Variants of a nanobody against a bacterial glycosyltransferase

The starting design is a nanobody (VHH) of 124 residues, modelled against a mostly helical patch of N-acetylglucosaminyldiphosphoundecaprenol N-acetyl-beta-D-mannosaminyltransferase from Geodermatophilaceae. Every structure and binding effect described here is a computed prediction, not a measurement.

The target, possibly one domain of the enzyme: MLTSTPHTRVSGFWRSCAQEGRLVTCLADVFATPWQTRPVRVQTVNLQHVHLIATSQQAAEAAMAADLVSADGWPLAYLVRRGGRACARVTGREIVDALLHDPAFAGRRVALLGTRAEVAVAFAEQLARNDVTLAWSHHGDARTWDVADVAREVAVRDCDVVLVALGAPRGEPLGQALTELLPRGLVVGVGGAVEMATGDMPGAPDWVGRLGLEWAYRLVHQPRRLGRRYLVESPRALLLLAQAAHTGS

The starting binder: QWQLVESGGGLVQAGGSLRLSCTASGRISDLLVMGWYRQTAGNEREWVAYIFSSGGTVYADSVKGRFTISRDNAKNTVYLQMNSLKPEDTAVYYCAAKYFDGKTSYYNLFSTSWGQGTPVTVSS

Folding the sequences together gives this model.
Amino acid sequence: MLTSTPHTRVSGFWRSCAQEGRLVTCLADVFATPWQTRPVRVQTVNLQHVHLIATSQQAAEAAMAADLVSADGWPLAYLVRRGGRACARVTGREIVDALLHDPAFAGRRVALLGTRAEVAVAFAEQLARNDVTLAWSHHGDARTWDVADVAREVAVRDCDVVLVALGAPRGEPLGQALTELLPRGLVVGVGGAVEMATGDMPGAPDWVGRLGLEWAYRLVHQPRRLGRRYLVESPRALLLLAQAAHTGS
Amino acid sequence: QWQLVESGGGLVQAGGSLRLSCTASGRISDLLVMGWYRQTAGNEREWVAYIFSSGGTVYADSVKGRFTISRDNAKNTVYLQMNSLKPEDTAVYYCAAKYFDGKTSYYNLFSTSWGQGTPVTVSS
């Protein structure tokens, strides 16, 4: 059991990215990993994830266990760049868009965990236009899932990429547990990216997603749920991360 | 603590067959996954085949159609039937078992136990 503080958890996470070479710095590096022959999990990290790393042992353990980490937001990418390393954002949306549009993925098989069944139907149709198969989807309350059964279904259907569309905080520990049971494949958390890509973002105009304003749109339309996240938790997480980057550089 | 003991390795001519066995120290129905890996000198261990406790078998592309994984729960043993062997199958074969080592959470990390390895040599 960790007896660590929020500061030590975030500092440890930052050092693992810098010292252990776990940080991917562009989208191509995600797909260049050896996922065809072994399991690889990429954890996309934004300030919500940094907050959860600071405040939850399970979230910290999942983040430290990931094979690779990507900057899923400008603050992490910016701090890495200030430290002298090239770093582009790599988001769940970019990963989903690559599966939908990059012909290099023709013939690949995808599993989708979370979201709603009607979203999965629409996504399967869009993937099929790029000759990508949605080989399995699984929905409902993830708290009731047997992770060994999920791993079996993914494996027997020979899935190359597993999209965990559960969001934080449930997606990351589940994704890690799944990865440890799989023989191969790329496991990545994509949050709401599949819903956005299929056009199933209730009430949002299309330009909101294209301009990266989803956070503002969501805050305005769900202020009780998201206000604490964006106005309290994310600023605190940014401070901890900036402090870790300063002392580790 | 799970102990795994492999047996059945040896020298065989190309085109031949071997059956590897892996006997566990406890009930294999309590394990999440059992499987086989192999390793050649200077390389990382390579996944070969998995069998899940609930059923379901999966194979690496290099062995599909030639290898079959199976289990006998009464004997706490997992088998790898290797047919149509090629010189490229020469390796040390390891049995692995994945099990829940935590006490509480559906999302806890798992432990892997490994056997000592059994060498297989396929001569041309």

Numbering runs sequentially along each chain, not by an antibody scheme. In the binder's CDR2, F52 lies against target A151, R152 and A155, V58 against A155 and V156, and Y50 against L182 and P183, while S54 hydrogen-bonds to R152. L32 of CDR1 meets target L181. In CDR3, Y107 rests on target P173 and L174, F110 covers V147, A177 and L181, and K98 hydrogen-bonds to the backbone of E180. From the framework, W47 touches target P183, and E44 and K64 form salt bridges with R38 and D158 respectively.

1. Does L109D, which replaces a CDR3 leucine that only grazes target E180, weaken or strengthen binding? It is predicted to weaken it greatly, and the starting design remains the incumbent. The variant has no reliable pose from which to read contacts. A carboxylate near the acidic E180 may be repelled, which would explain how such a marginal position can do harm.

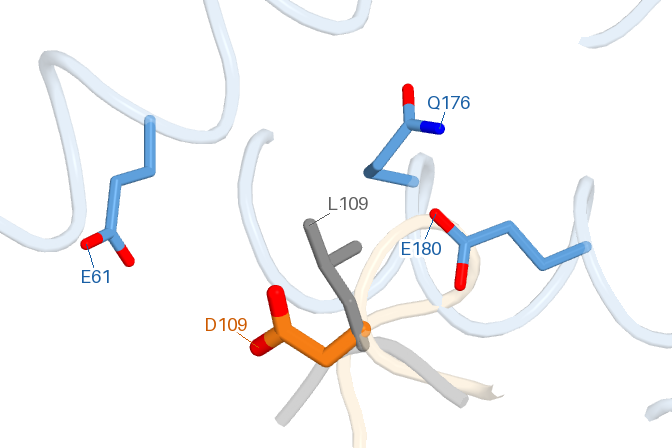
L109D laid onto the earlier design's pose, with the old side chain gray, the new one orange and target E61, Q176 and E180 blue. Each close-up shows one of several predicted models, with close polar atoms joined by dashes; the description keeps to bonds found in a majority of the models.

2. Does V58N, at the CDR2 valine resting on target A155 and V156, reduce the binder's affinity? Yes, computed affinity falls sharply, and the swap is dropped. No dependable pose emerges. Asparagine is close to valine in size, so the likely trouble is polarity: its amide would give up water for nonpolar side chains that offer no hydrogen bonds.

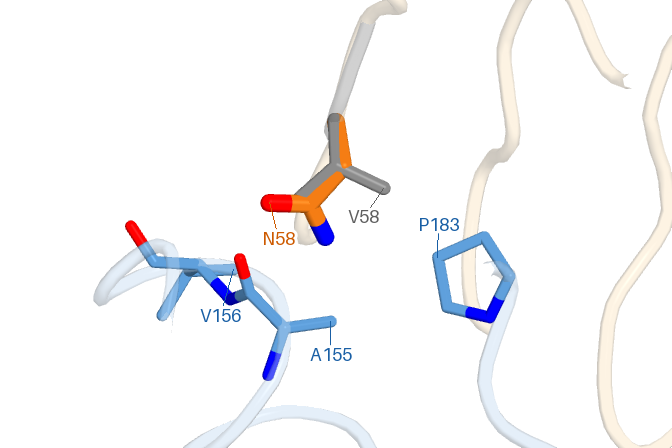
V58N superimposed on the earlier design's pose, beside target A155, V156 and P183.

3. Could N108Y, at a CDR3 asparagine with no lasting target contact, cost the binder some of its grip? No, the predicted grip tightens a great deal, and this variant becomes the incumbent. Y108 settles against target V147 and A177. A more hydrophobic side chain probably suits this nonpolar neighbourhood better than a small amide, though the new contacts need not be the whole explanation.

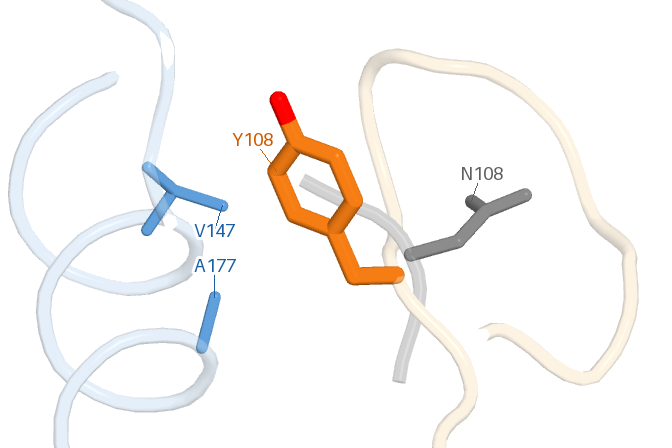
N108Y with target V147 and A177.

4. How is binding affected by F100Y+Y107F in CDR3, where F100 makes no consistent contact and Y107 now lies against target Q58? Positively, by prediction, and both swaps are carried forward. Y100 still has no regular partner, F107 meets target E61 and A62, and binder Y108 loses touch with target V147. Shedding the hydroxyl may let ring 107 pack more easily, but neither swap can be credited alone.

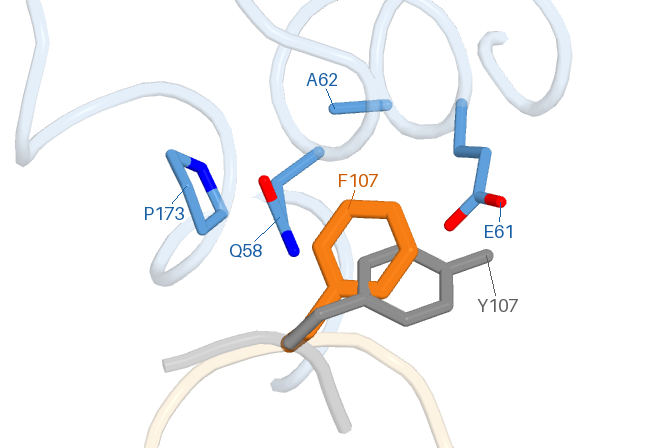
Y107F among target Q58, E61, A62 and P173.

5. Would L31A+G56S+L109Y likely compromise the binder's hold, given that L31 in CDR1 and L109 have no stable contact and G56 in CDR2 just brushes target R152 and V156? Unlikely; the modelled hold tightens, and all three swaps join the incumbent. S56 leans on target R152, Y109 skims E61, and A31 stays unengaged. The pose also shifts: binder L32 gains target A148 and Y108 sits on V147 and A177, while K64 loses its salt bridge to D158. The gain may come from this reseating, which cannot be assigned to any one swap.

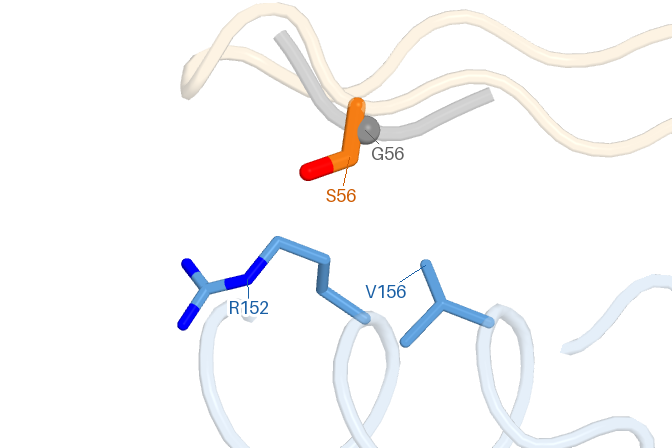
G56S beside target R152 and V156.

6. Does V58M+Y106E+F107T make this a weaker binder, when V58 rests on target A155 and V156, Y106 of CDR3 on Q58, and F107 on Q58 and P173? Yes, it is predicted to be weaker, and the incumbent stays. M58 keeps target A155 but trades V156 for P183, E106 hardly reaches Q58, and T107 has no lasting contact. Losing two aromatic rings is a plausible cause, as is a poorer fit of the longer methionine.

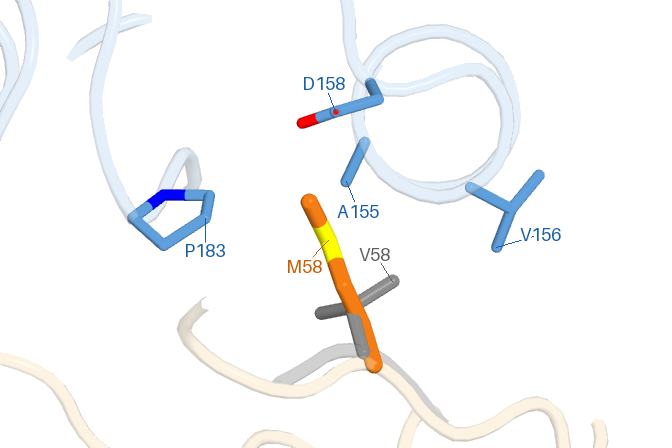
V58M with target A155, V156, D158 and P183.

7. Does L32V+F110W weaken or strengthen binding, with L32 touching target A148 and L181, and F110 touching A177, E180 and L181? Neither; predicted binding is about steady, and the swaps are not kept. V32 retains both of the leucine's partners. W110 covers target V147, A177 and L181 and hydrogen-bonds to the backbone of A177. Both positions seem to tolerate a change in size while their packing largely survives.

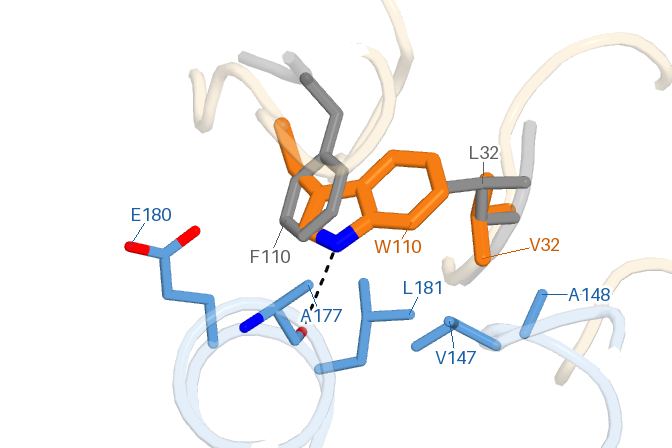
F110W and L32V with target V147, A148, A177, E180 and L181.

8. Does S56I+V58R+Y108D reduce affinity, where S56 meets target R152, V58 meets A155 and V156, and Y108 meets V147, L174 and A177? Yes, predicted affinity drops steeply, and the incumbent stands. The variant cannot be placed with confidence. Putting charges against two nonpolar patches is the likeliest cause, although the bulkier I56 could also contribute, and the three effects cannot be separated.

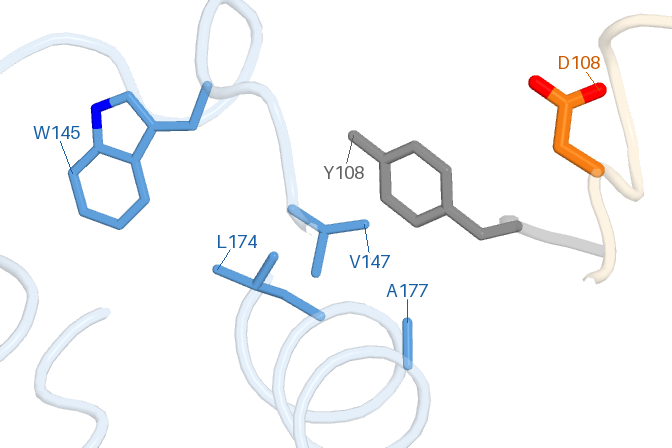
Y108D laid onto the earlier design's pose, near target W145, V147, L174 and A177.

9. Could F52I, which removes the CDR2 ring lying across target A151, R152 and A155, cost the binder some grip? Yes, the computed grip loosens severely, so F52 stays. No trustworthy pose remains. Since isoleucine is also hydrophobic, shape and reach probably matter here: a flat ring can spread over two alanines and the stem of an arginine in a way that a shorter, branched side chain cannot.

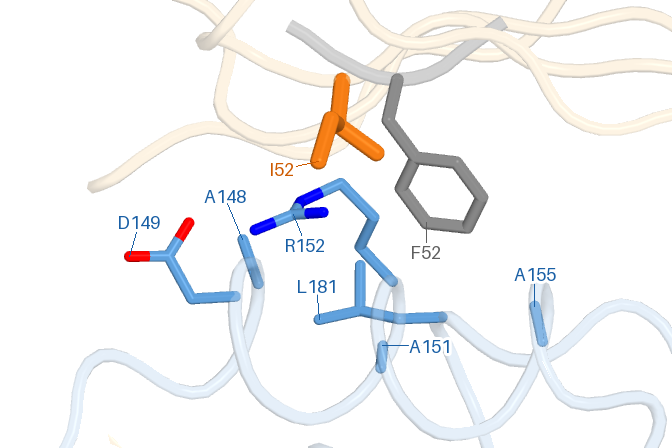
F52I with target A148, D149, A151, R152, A155 and L181.

10. How is binding affected by Y108L, at the tyrosine covering target V147, L174 and A177? It isn't, really, as far as the prediction goes, and the incumbent keeps Y108. L108 makes no persistent contact, while binder K64 regains its salt bridge with target D158. That bridge may offset the lost packing, or hydrophobic character at 108 may count for more than the ring itself. The contacts do not settle the matter.

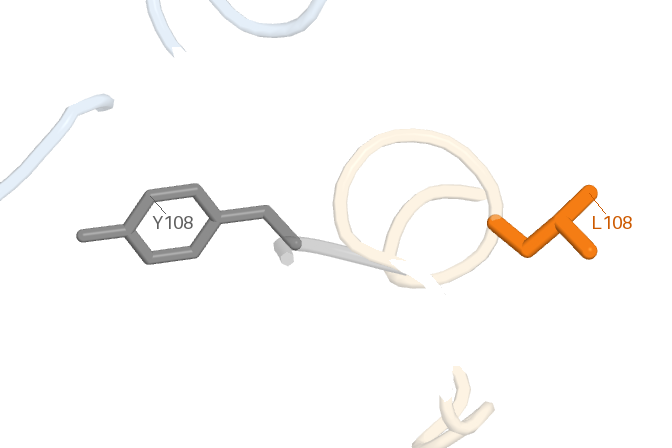
Y108L with the old binder laid onto the new pose and no target residue close enough to draw.

11. Would Y106N+F110H likely compromise the hold, with Y106 against target Q58 and F110 against A177, E180 and L181? Unlikely; the hold is expected to stay much the same, and the incumbent is retained. N106 hydrogen-bonds to the backbone of target R143, and H110 to that of A177 while still touching E180 and L181. Binder Y50 gains a hydrogen bond to the backbone of target L182, and Y108 loses V147. The new polar bonds may only repay the cost of shed water and reduced nonpolar packing.

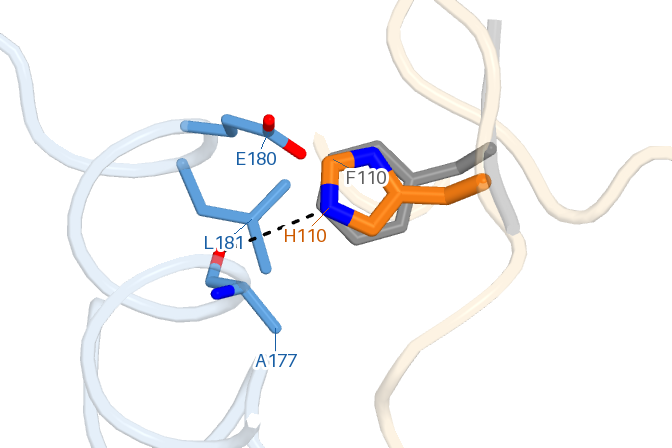
F110H beside target A177, E180 and L181.

12. Does Y50F+S56G+Y106V make this a weaker binder, when Y50 lies on target L182 and P183, S56 on R152, and Y106 on Q58? No, modelled binding is essentially unchanged, and no swap is adopted. F50 keeps both partners, G56 only grazes target R152, V106 has no regular contact, and binder Y108 slips off target V147. This suggests that the hydroxyl of Y50 and the side chains at 56 and 106 add little, unless opposing effects cancel.

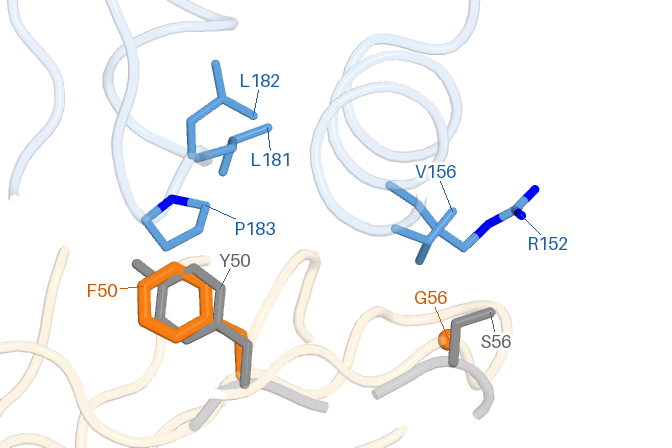
Y50F and S56G with target R152, V156, L181, L182 and P183.

13. Does V58W+Y106H+F110Y weaken or strengthen binding, given that V58 touches target A155 and V156, Y106 touches Q58, and F110 touches A177, E180 and L181? It weakens predicted binding greatly, leaving the incumbent in place. There is no reliable pose to inspect. Because 106 and 110 accept other replacements, an oversized tryptophan at 58 is the leading suspect, though this variant does not isolate it.

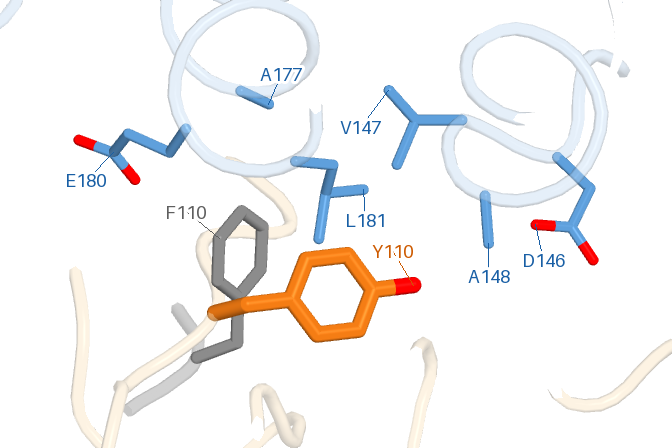
F110Y superimposed on the earlier design's pose, among target D146, V147, A148, A177, E180 and L181.

14. Does L32M, at the CDR1 leucine against target A148 and L181, reduce affinity? No, computed affinity seems steady, and L32 is kept. M32 reaches the same two residues, while binder F110 loses its contact with target E180. As with valine, another nonpolar side chain appears to do the same job.

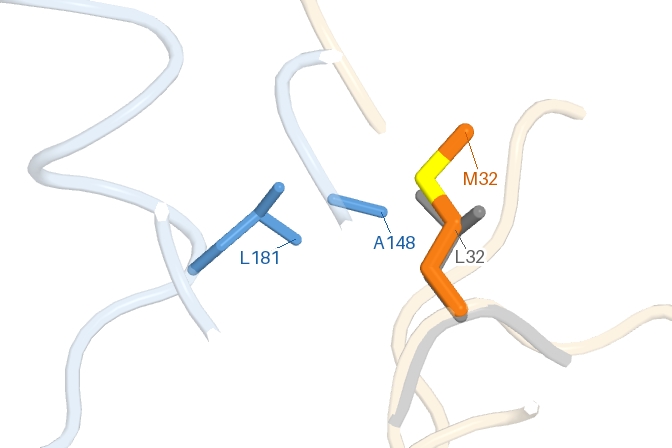
L32M beside target A148 and L181.

The best design overall is variant 5, which carries L31A+G56S+F100Y+Y107F+N108Y+L109Y. It has a confidently modelled interface and is predicted to bind far better than the start.

Its sequence: QWQLVESGGGLVQAGGSLRLSCTASGRISDALVMGWYRQTAGNEREWVAYIFSSGSTVYADSVKGRFTISRDNAKNTVYLQMNSLKPEDTAVYYCAAKYYDGKTSYFYYFSTSWGQGTPVTVSS

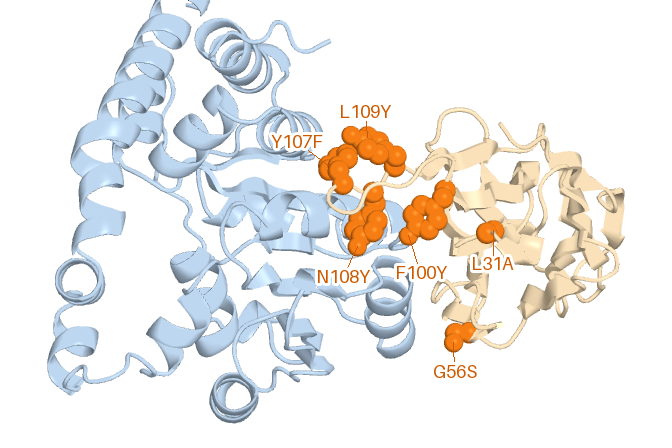
The whole final complex, with the target pale blue, the binder pale orange and the side chains that differ from the start as orange spheres.

The predictions favor a binder that covers the nonpolar faces of the target's helices with well-fitted hydrophobic side chains. The clearest preferences are in CDR2: a phenylalanine ring at 52 over target A151, R152 and A155, and a compact valine at 58 against A155 and V156. In CDR3 they favor a hydrophobic residue at 108, tyrosine or leucine, and probably an aromatic at 107. Phenylalanine, tryptophan and histidine all appear to serve at 110 against target A177 and L181, as do leucine, valine and methionine at 32, while 56 and 106 look permissive. Binder E44, W47 and K98 keep their main contacts but are untested.

The things to avoid are a polar residue at 58, isoleucine at 52 and aspartate at 109 near target E180. Combined swaps also argue against bulk or charge at 58 and an acid at 108. Extra hydrogen bonds to the target's backbone bring no predicted gain in the variants that make them.